Student: The target is an Spx/MgsR family RNA polymerase-binding regulatory protein from a gammaproteobacterium: MTKIYGIRSCDTCRKALAWLASHHIKYEFIDLRADGIDEGLVRRWQKVAGWETLLNKRSITWRKIPPFDREDLNADKACELILSFPTVMKRPVLDNGKQVILGFNGLSYDKLQLK

The starting nanobody is: QVQLVESGGGLVQAGGSLRLSCAASGFTFSTFPMRWYRQAPGKEREWVAAISRSGRYIYYADSVKGRFTISRDNAKNTVYLQMNSLKPEDTAVYYCNVLILDSSLELKDYWGQGTQVTVSA

Backbone model:
């Protein structure tokens, strides 16, 4: 079952959902705010995609986190930040158990139809 | 509603100790990092210490390293500041602070009303 993690009001998330619907891919949408992620899931995504790649340093959330909480990052500290402030992470996250895709563009999602 | 209530301040002689507490309510305490700030009369508020949600990552301002210890008890929704070897320059109102991402995706800073610490020579 394909799961997509994000926020329904986010433009990138809406585009991803529309793409999945138009390509007849069944999915479960999981809201990042509603305790829809846990440490195990974040660490899985860090392992597949890299902990630095998972962070959205262009986000308003990133800018509002005090510098001392976001300096000297590593995988563990980044995980704690994401669990505290999920909007610091790139969104949406598509996870079908095998592939993890961050954000959305049509080229990245075309990979879902290769097999 | 989010509330932060500091306690444990008072008057102490230089070289003495105080333990501050901050009781938190109205949010899921264990989700967020917690911080202490202080403000002396006529000065800008300054950061003192921070502790991550799990307590694994702890940071101090240079002026308090080795003298102050921040800790938290997530079961009691409380963050602490143990202040040892107090100096007159530590005299300030001490504030507990949290940045929260609420269910509406709004980032909001919350502050307690503060507790006065006065260190006499």
């Amino acid at each position: 079952m394909t799961k997509i993690y994000g926020i329904r009001s986010c433009d990138t998330c809406r585009k991803a959902l529309a793409w999945l619907a138009s390509h007849h891919i069944k999915y479960e949408f999981i809201d990042l705010r509603a305790d829809g992620i846990d440490e195990g899931l974040v660490r899985r995504w860090q392992k597949v995609a890299g902990w630095e790649t998972l962070l959205n340093k262009r986000s308003i959330t990133w800018r509002k986190i005090p510098p001392f909480d976001r300096e000297d990052l590593n995988a563990d500290k980044a995980c704690e930040l994401i669990l505290s402030f999920p909007t610091v992470m790139k969104r949406p996250v598509l996870d079908n158990g095998k592939q993890v895709i961050l954000g959305f563009n049509g080229l990245s999602y075309d990979k879902l139809q290769l097999k | 509603q989010v509330q932060l209530v500091e306690s444990g301040g008072g008057l102490v002689q230089a070289g003495g100790s105080l333990r501050l507490s901050c009781a938190a309510s109205g949010f899921t305490f264990s989700t967020f990092p917690m911080r202490w700030y202080r403000q002396a009369p006529g000065k800008e508020r300054e950061w003192v210490a921070a502790i991550s949600r799990s307590g694994r990552y702890i940071y101090y301002a240079d002026s308090v390293k080795g003298r102050f210890t921040i800790s938290r008890d997530n079961a009691k929704n409380t963050v602490y500041l143990q202040m040892n070897s107090l100096k007159p320059e530590d005299t300030a109102v001490y504030y507990c602070n949290v940045l929260i991402l609420d269910s509406s995706l709004e980032l909001k800073d919350y502050w307690g009303q503060g507790t006065q610490v006065t260190v006499s020579a």

Where do they meet?

Tutor: Mainly along a helical face of the target, around F68, E80, S84 and F85, with CDR3 reaching toward the target's R33. Numbering is sequential along each chain, with no antibody scheme. All structures and outcomes here are model predictions, plausible but unverified by measurement.

Student: Does R35→H in CDR1 bind better or worse than the starting sequence?

Tutor: Better, by prediction, so it becomes the parent sequence. Arginine forms a salt bridge with the target's D69 and touches P66 and F68. Histidine hydrogen-bonds to D69 and keeps P66, while the binder's P33 also reaches D69. A compact polar ring may fit this spot better.

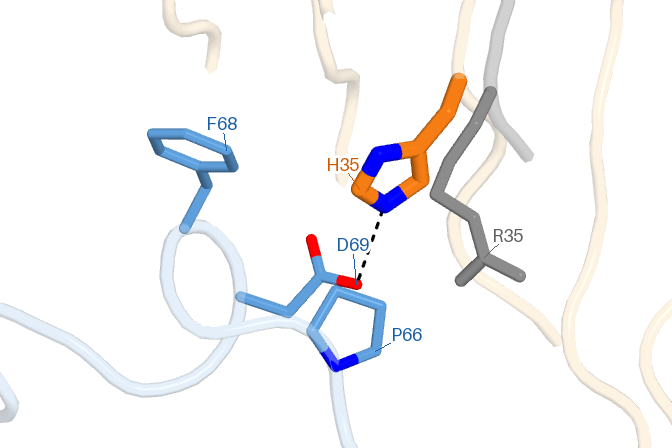
R35→H near target P66, F68 and D69, with the old side chain gray, the new one orange and target residues blue. In every panel, a dashed line is a polar contact in that particular model; a bond that most other predictions lack is treated as absent in the text.

Student: Is P33→F/L107→D a weaker or stronger partner?

Tutor: Much weaker, it is predicted. In the parent, CDR1's P33 touches the target's D69 and F85, and CDR3's L107 lies against T61, K64 and F85. The mutant has no reliable modelled placement, and neither substitution can be blamed individually.

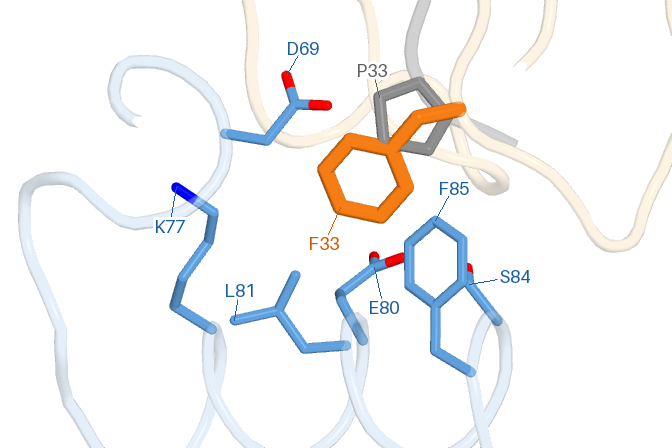
P33→F with target D69, E80, S84 and F85.

Student: Does L99→Y in CDR3 improve binding?

Tutor: No, predicted binding stays about the same, so leucine remains. Tyrosine trades the target's K64 and F85 for P66, and gains and losses elsewhere may cancel.

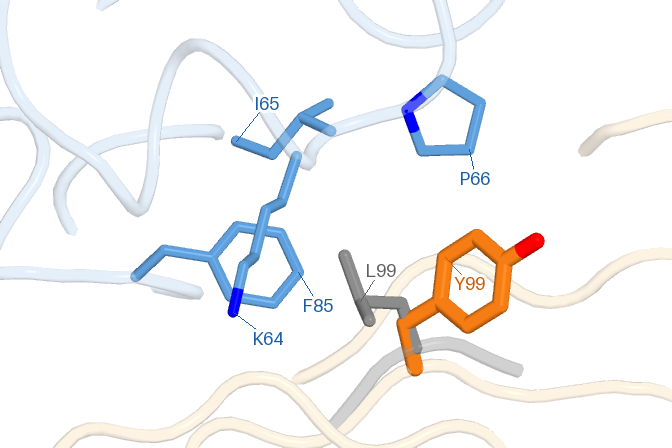
L99→Y with target K64, P66 and F85.

Student: Would L105→V in CDR3 be better or worse than the parent sequence?

Tutor: Worse; predicted binding drops. Leucine reaches the target's I7, R33 and T87, whereas valine meets only R33. It is probably too short to span the patch.

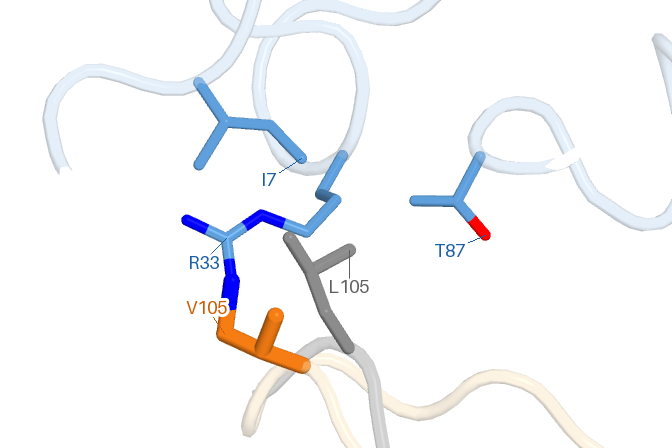
L105→V with target I7, R33 and T87.

Student: Is L107→A weaker or stronger?

Tutor: Weaker, the model suggests. Alanine makes a backbone hydrogen bond to the target's K64 but gives up leucine's packing against T61, K64 and F85. That nonpolar coverage seems worth more.

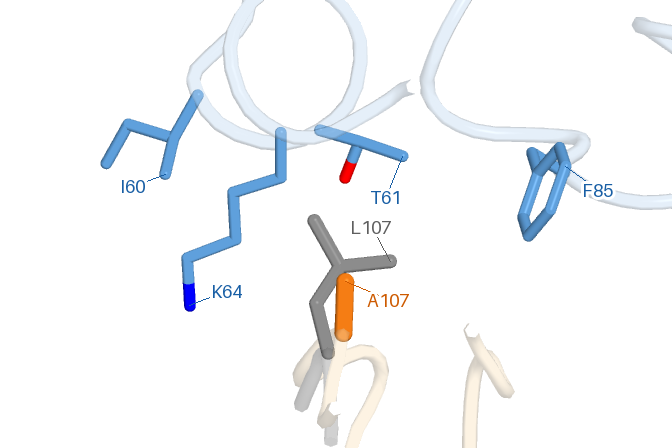
L107→A with target T61, K64 and F85.

Student: Does L99→F help?

Tutor: No, expected binding is about level, and leucine stays. Like tyrosine, phenylalanine leaves the target's K64 and F85 for P66. An aromatic ring seems tolerated here without adding anything.

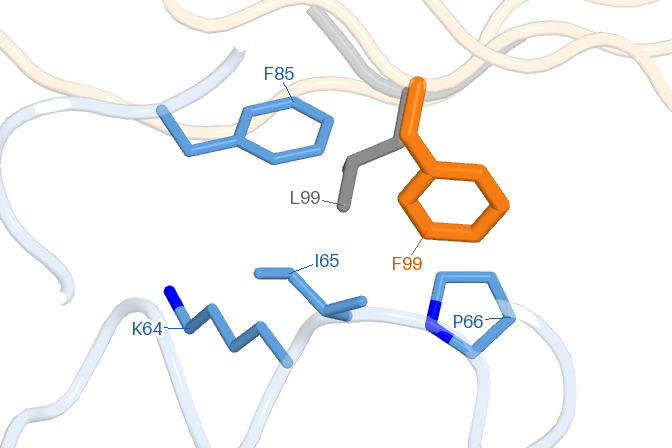
L99→F with target K64, P66 and F85.

Student: Is Y57→D in CDR2 better or worse?

Tutor: Far worse, by prediction. Tyrosine rests against the target's K77 and E80. Aspartate loses that surface and brings negative charge near E80, probably causing repulsion. The binder's R56 also loses a salt bridge to the target's D76.

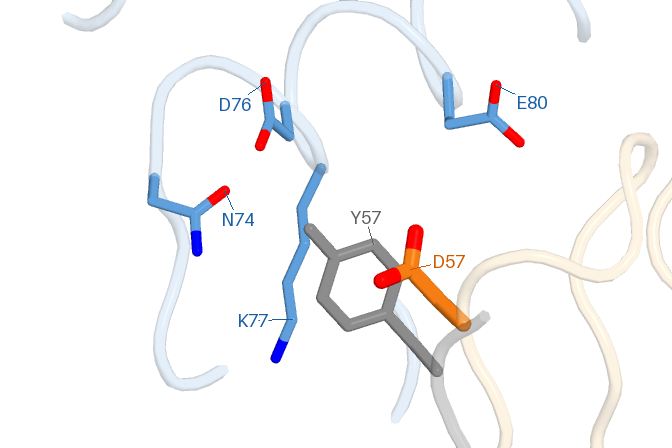
Y57→D with target D76, K77 and E80.

Student: Does L101→M in CDR3 make a weaker or stronger partner?

Tutor: Stronger in the model, and it is carried forward. Methionine keeps the target's F85 but lets go of T87, while the binder's H35 sits closer against the target's D69. A flexible chain may settle better beside F85, though the contacts don't clearly explain the gain.

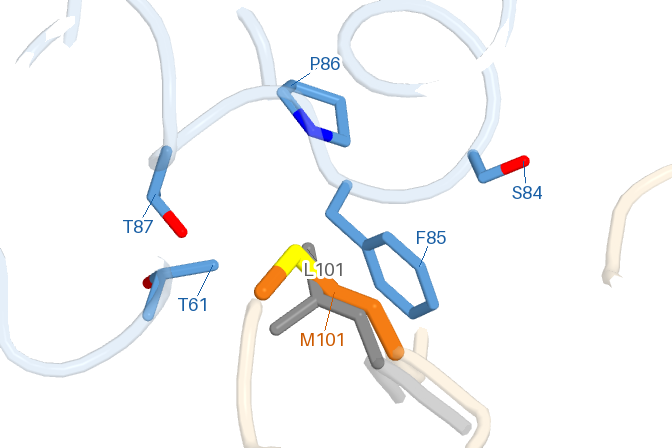
L101→M with target F85, P86 and T87.

Student: Does H35→K raise affinity?

Tutor: No, it is predicted to bind worse. Lysine touches the target's F68 but loses P66 and the hydrogen bond to D69. Arginine also trails histidine, so shape probably matters more here than positive charge.

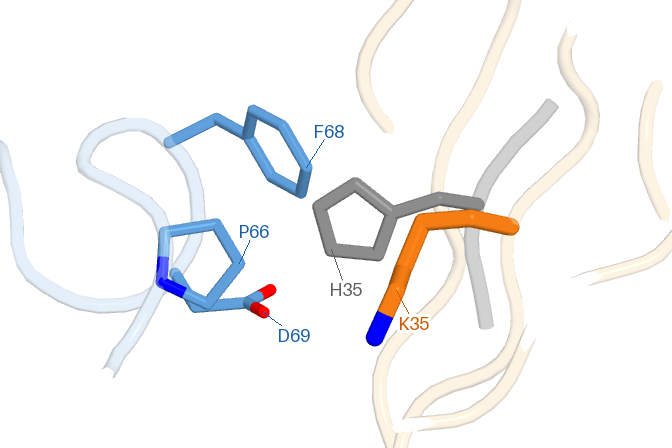
H35→K with target P66, F68 and D69.

Student: How does L107→Q compare with the parent sequence?

Tutor: Worse; computed binding falls. Glutamine stays against the target's T61 and K64, even hydrogen-bonding to T61, but loses F85. Alanine loses F85 too, which suggests that this hydrophobic contact matters.

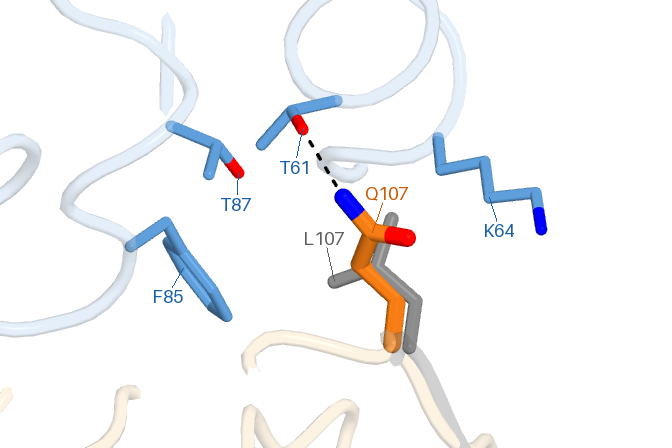
L107→Q with target T61, K64 and F85.

Student: Is Y59→M/S103→K weaker or stronger?

Tutor: Stronger, it is predicted, and both substitutions join the parent sequence. In CDR2, tyrosine's packing and hydrogen bond with the target's K77 give way to methionine against F68. The binder's H35, A50 and framework Y37 also gain contact with that ring. CDR3's residue 103 only grazes the target's R33 either way. Better burial of F68 is a plausible cause, but this mutant cannot separate the substitutions.

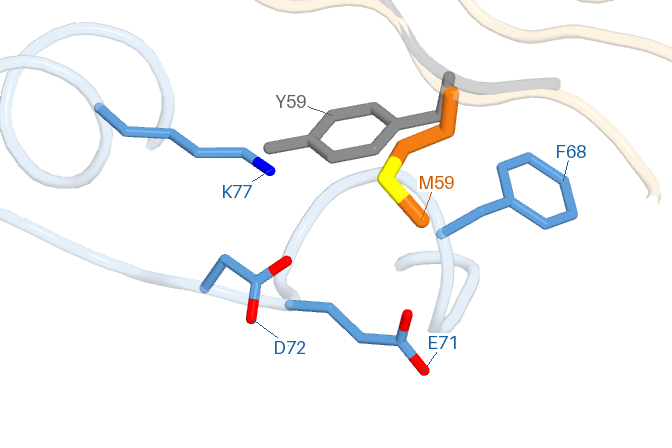
Y59→M with target F68 and K77.

Student: Does F32→H in CDR1 improve binding?

Tutor: No, predicted binding drops sharply. Phenylalanine lies against the target's S84 and F85, while histidine merely brushes S84. A smaller, more polar ring apparently covers this patch poorly.

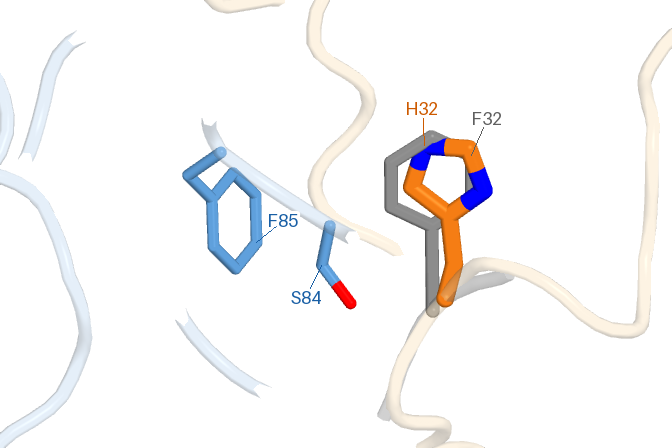
F32→H with target S84 and F85.

Student: Is T31→N in CDR1 better or worse?

Tutor: Neither; it is predicted to be about the same, so threonine stays. The hydrogen bond to the target's S84 uses the backbone, and asparagine preserves it.

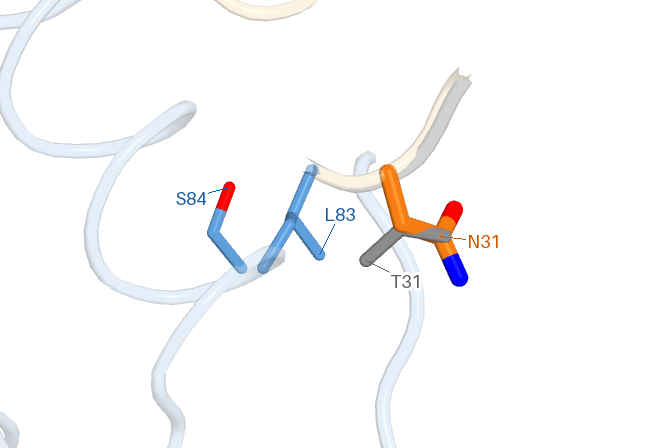
T31→N with target L83 and S84.

Student: Is P33→T a weaker or stronger partner?

Tutor: Far weaker in the model. Threonine touches the target's F68 and hydrogen-bonds to D69, but abandons F85, and the binder's H35 loses its hold on D69 and F68. Proline may both cover F85 and keep CDR1 shaped to position H35.

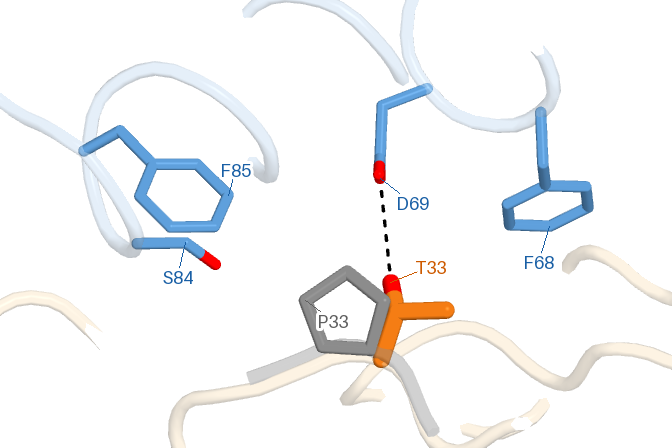
P33→T with target F68, D69 and F85.

Student: Does K103→G increase binding?

Tutor: No, expected binding hardly moves, and lysine is retained. Both residues only skim the target's R33. Since the lysine side chain seems dispensable, methionine at 59 is the likelier source of their joint gain.

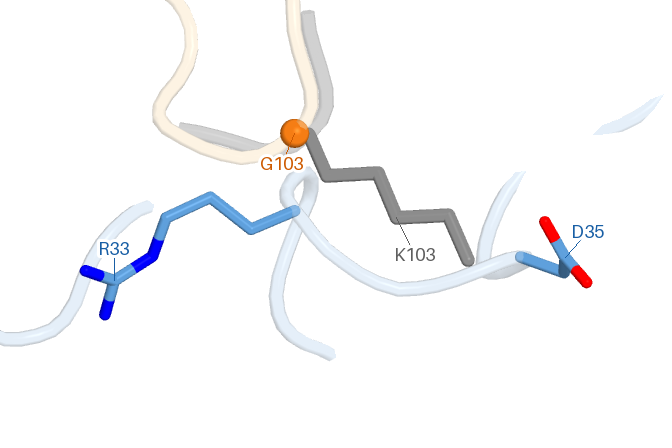
K103→G with target R33 and D35.

Student: Would T31→H be better or worse?

Tutor: Neither, by prediction, so the parent sequence stands. The backbone bond to the target's S84 survives again, suggesting that this side chain matters little.

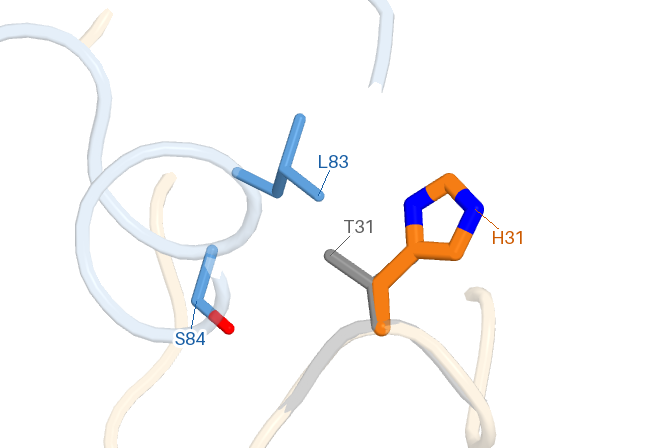
T31→H with target L83 and S84.

Student: Is F32→N/L105→I weaker or stronger?

Tutor: Much weaker, according to the model. Asparagine has only a glancing contact with the target's S84 and F85, while isoleucine keeps I7, R33 and T87 but loses the target's L32. The F32→H result makes the missing phenylalanine the likelier cause, though neither substitution is isolated here.

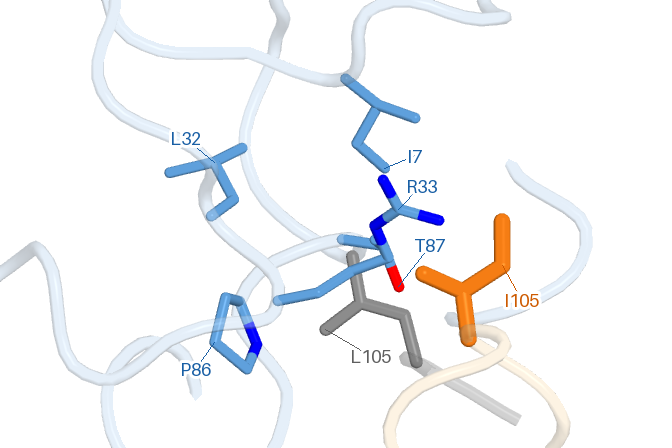
L105→I with target I7, L32, R33 and T87.

Student: Which design is best overall?

Tutor: R35→H/Y59→M/L101→M/S103→K, which has a confidently modelled interface and is predicted to bind far better than the start: QVQLVESGGGLVQAGGSLRLSCAASGFTFSTFPMHWYRQAPGKEREWVAAISRSGRYIMYADSVKGRFTISRDNAKNTVYLQMNSLKPEDTAVYYCNVLIMDKSLELKDYWGQGTQVTVSA

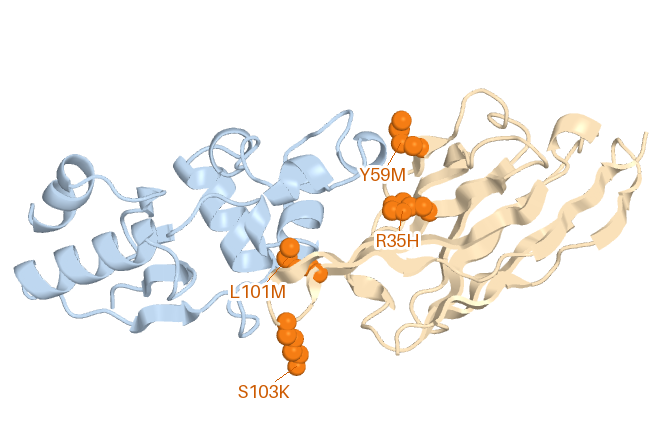
The final complex, with the target pale blue, the binder pale orange and side chains that differ from the start as orange spheres.

Student: What does this target want from a binder?

Tutor: The predictions favor nonpolar cover for its exposed phenylalanines. The binder's F32, P33, L99, M101 and L107 surround the target's F85, while H35, Y37, W47, A50 and M59 gather around F68. Histidine is preferred at 35, hydrogen-bonding to the target's D69, and leucine at 105 spans the patch around the target's I7 and T87.

In CDR2, S52, the R53 backbone and S54 hydrogen-bond to the target's E80, R56 pairs with D76 and E80, and Y57 lies across that acidic stretch. Binder positions 31 and 103 look permissive, and 99 accepts aromatic rings.

The predictions disfavor negative charge at 57, long cationic chains at 35, shorter side chains at 105 or 107, and polar replacements at 32, 33 or 107, where even a new hydrogen bond does not appear to repay lost contact with the target's F85.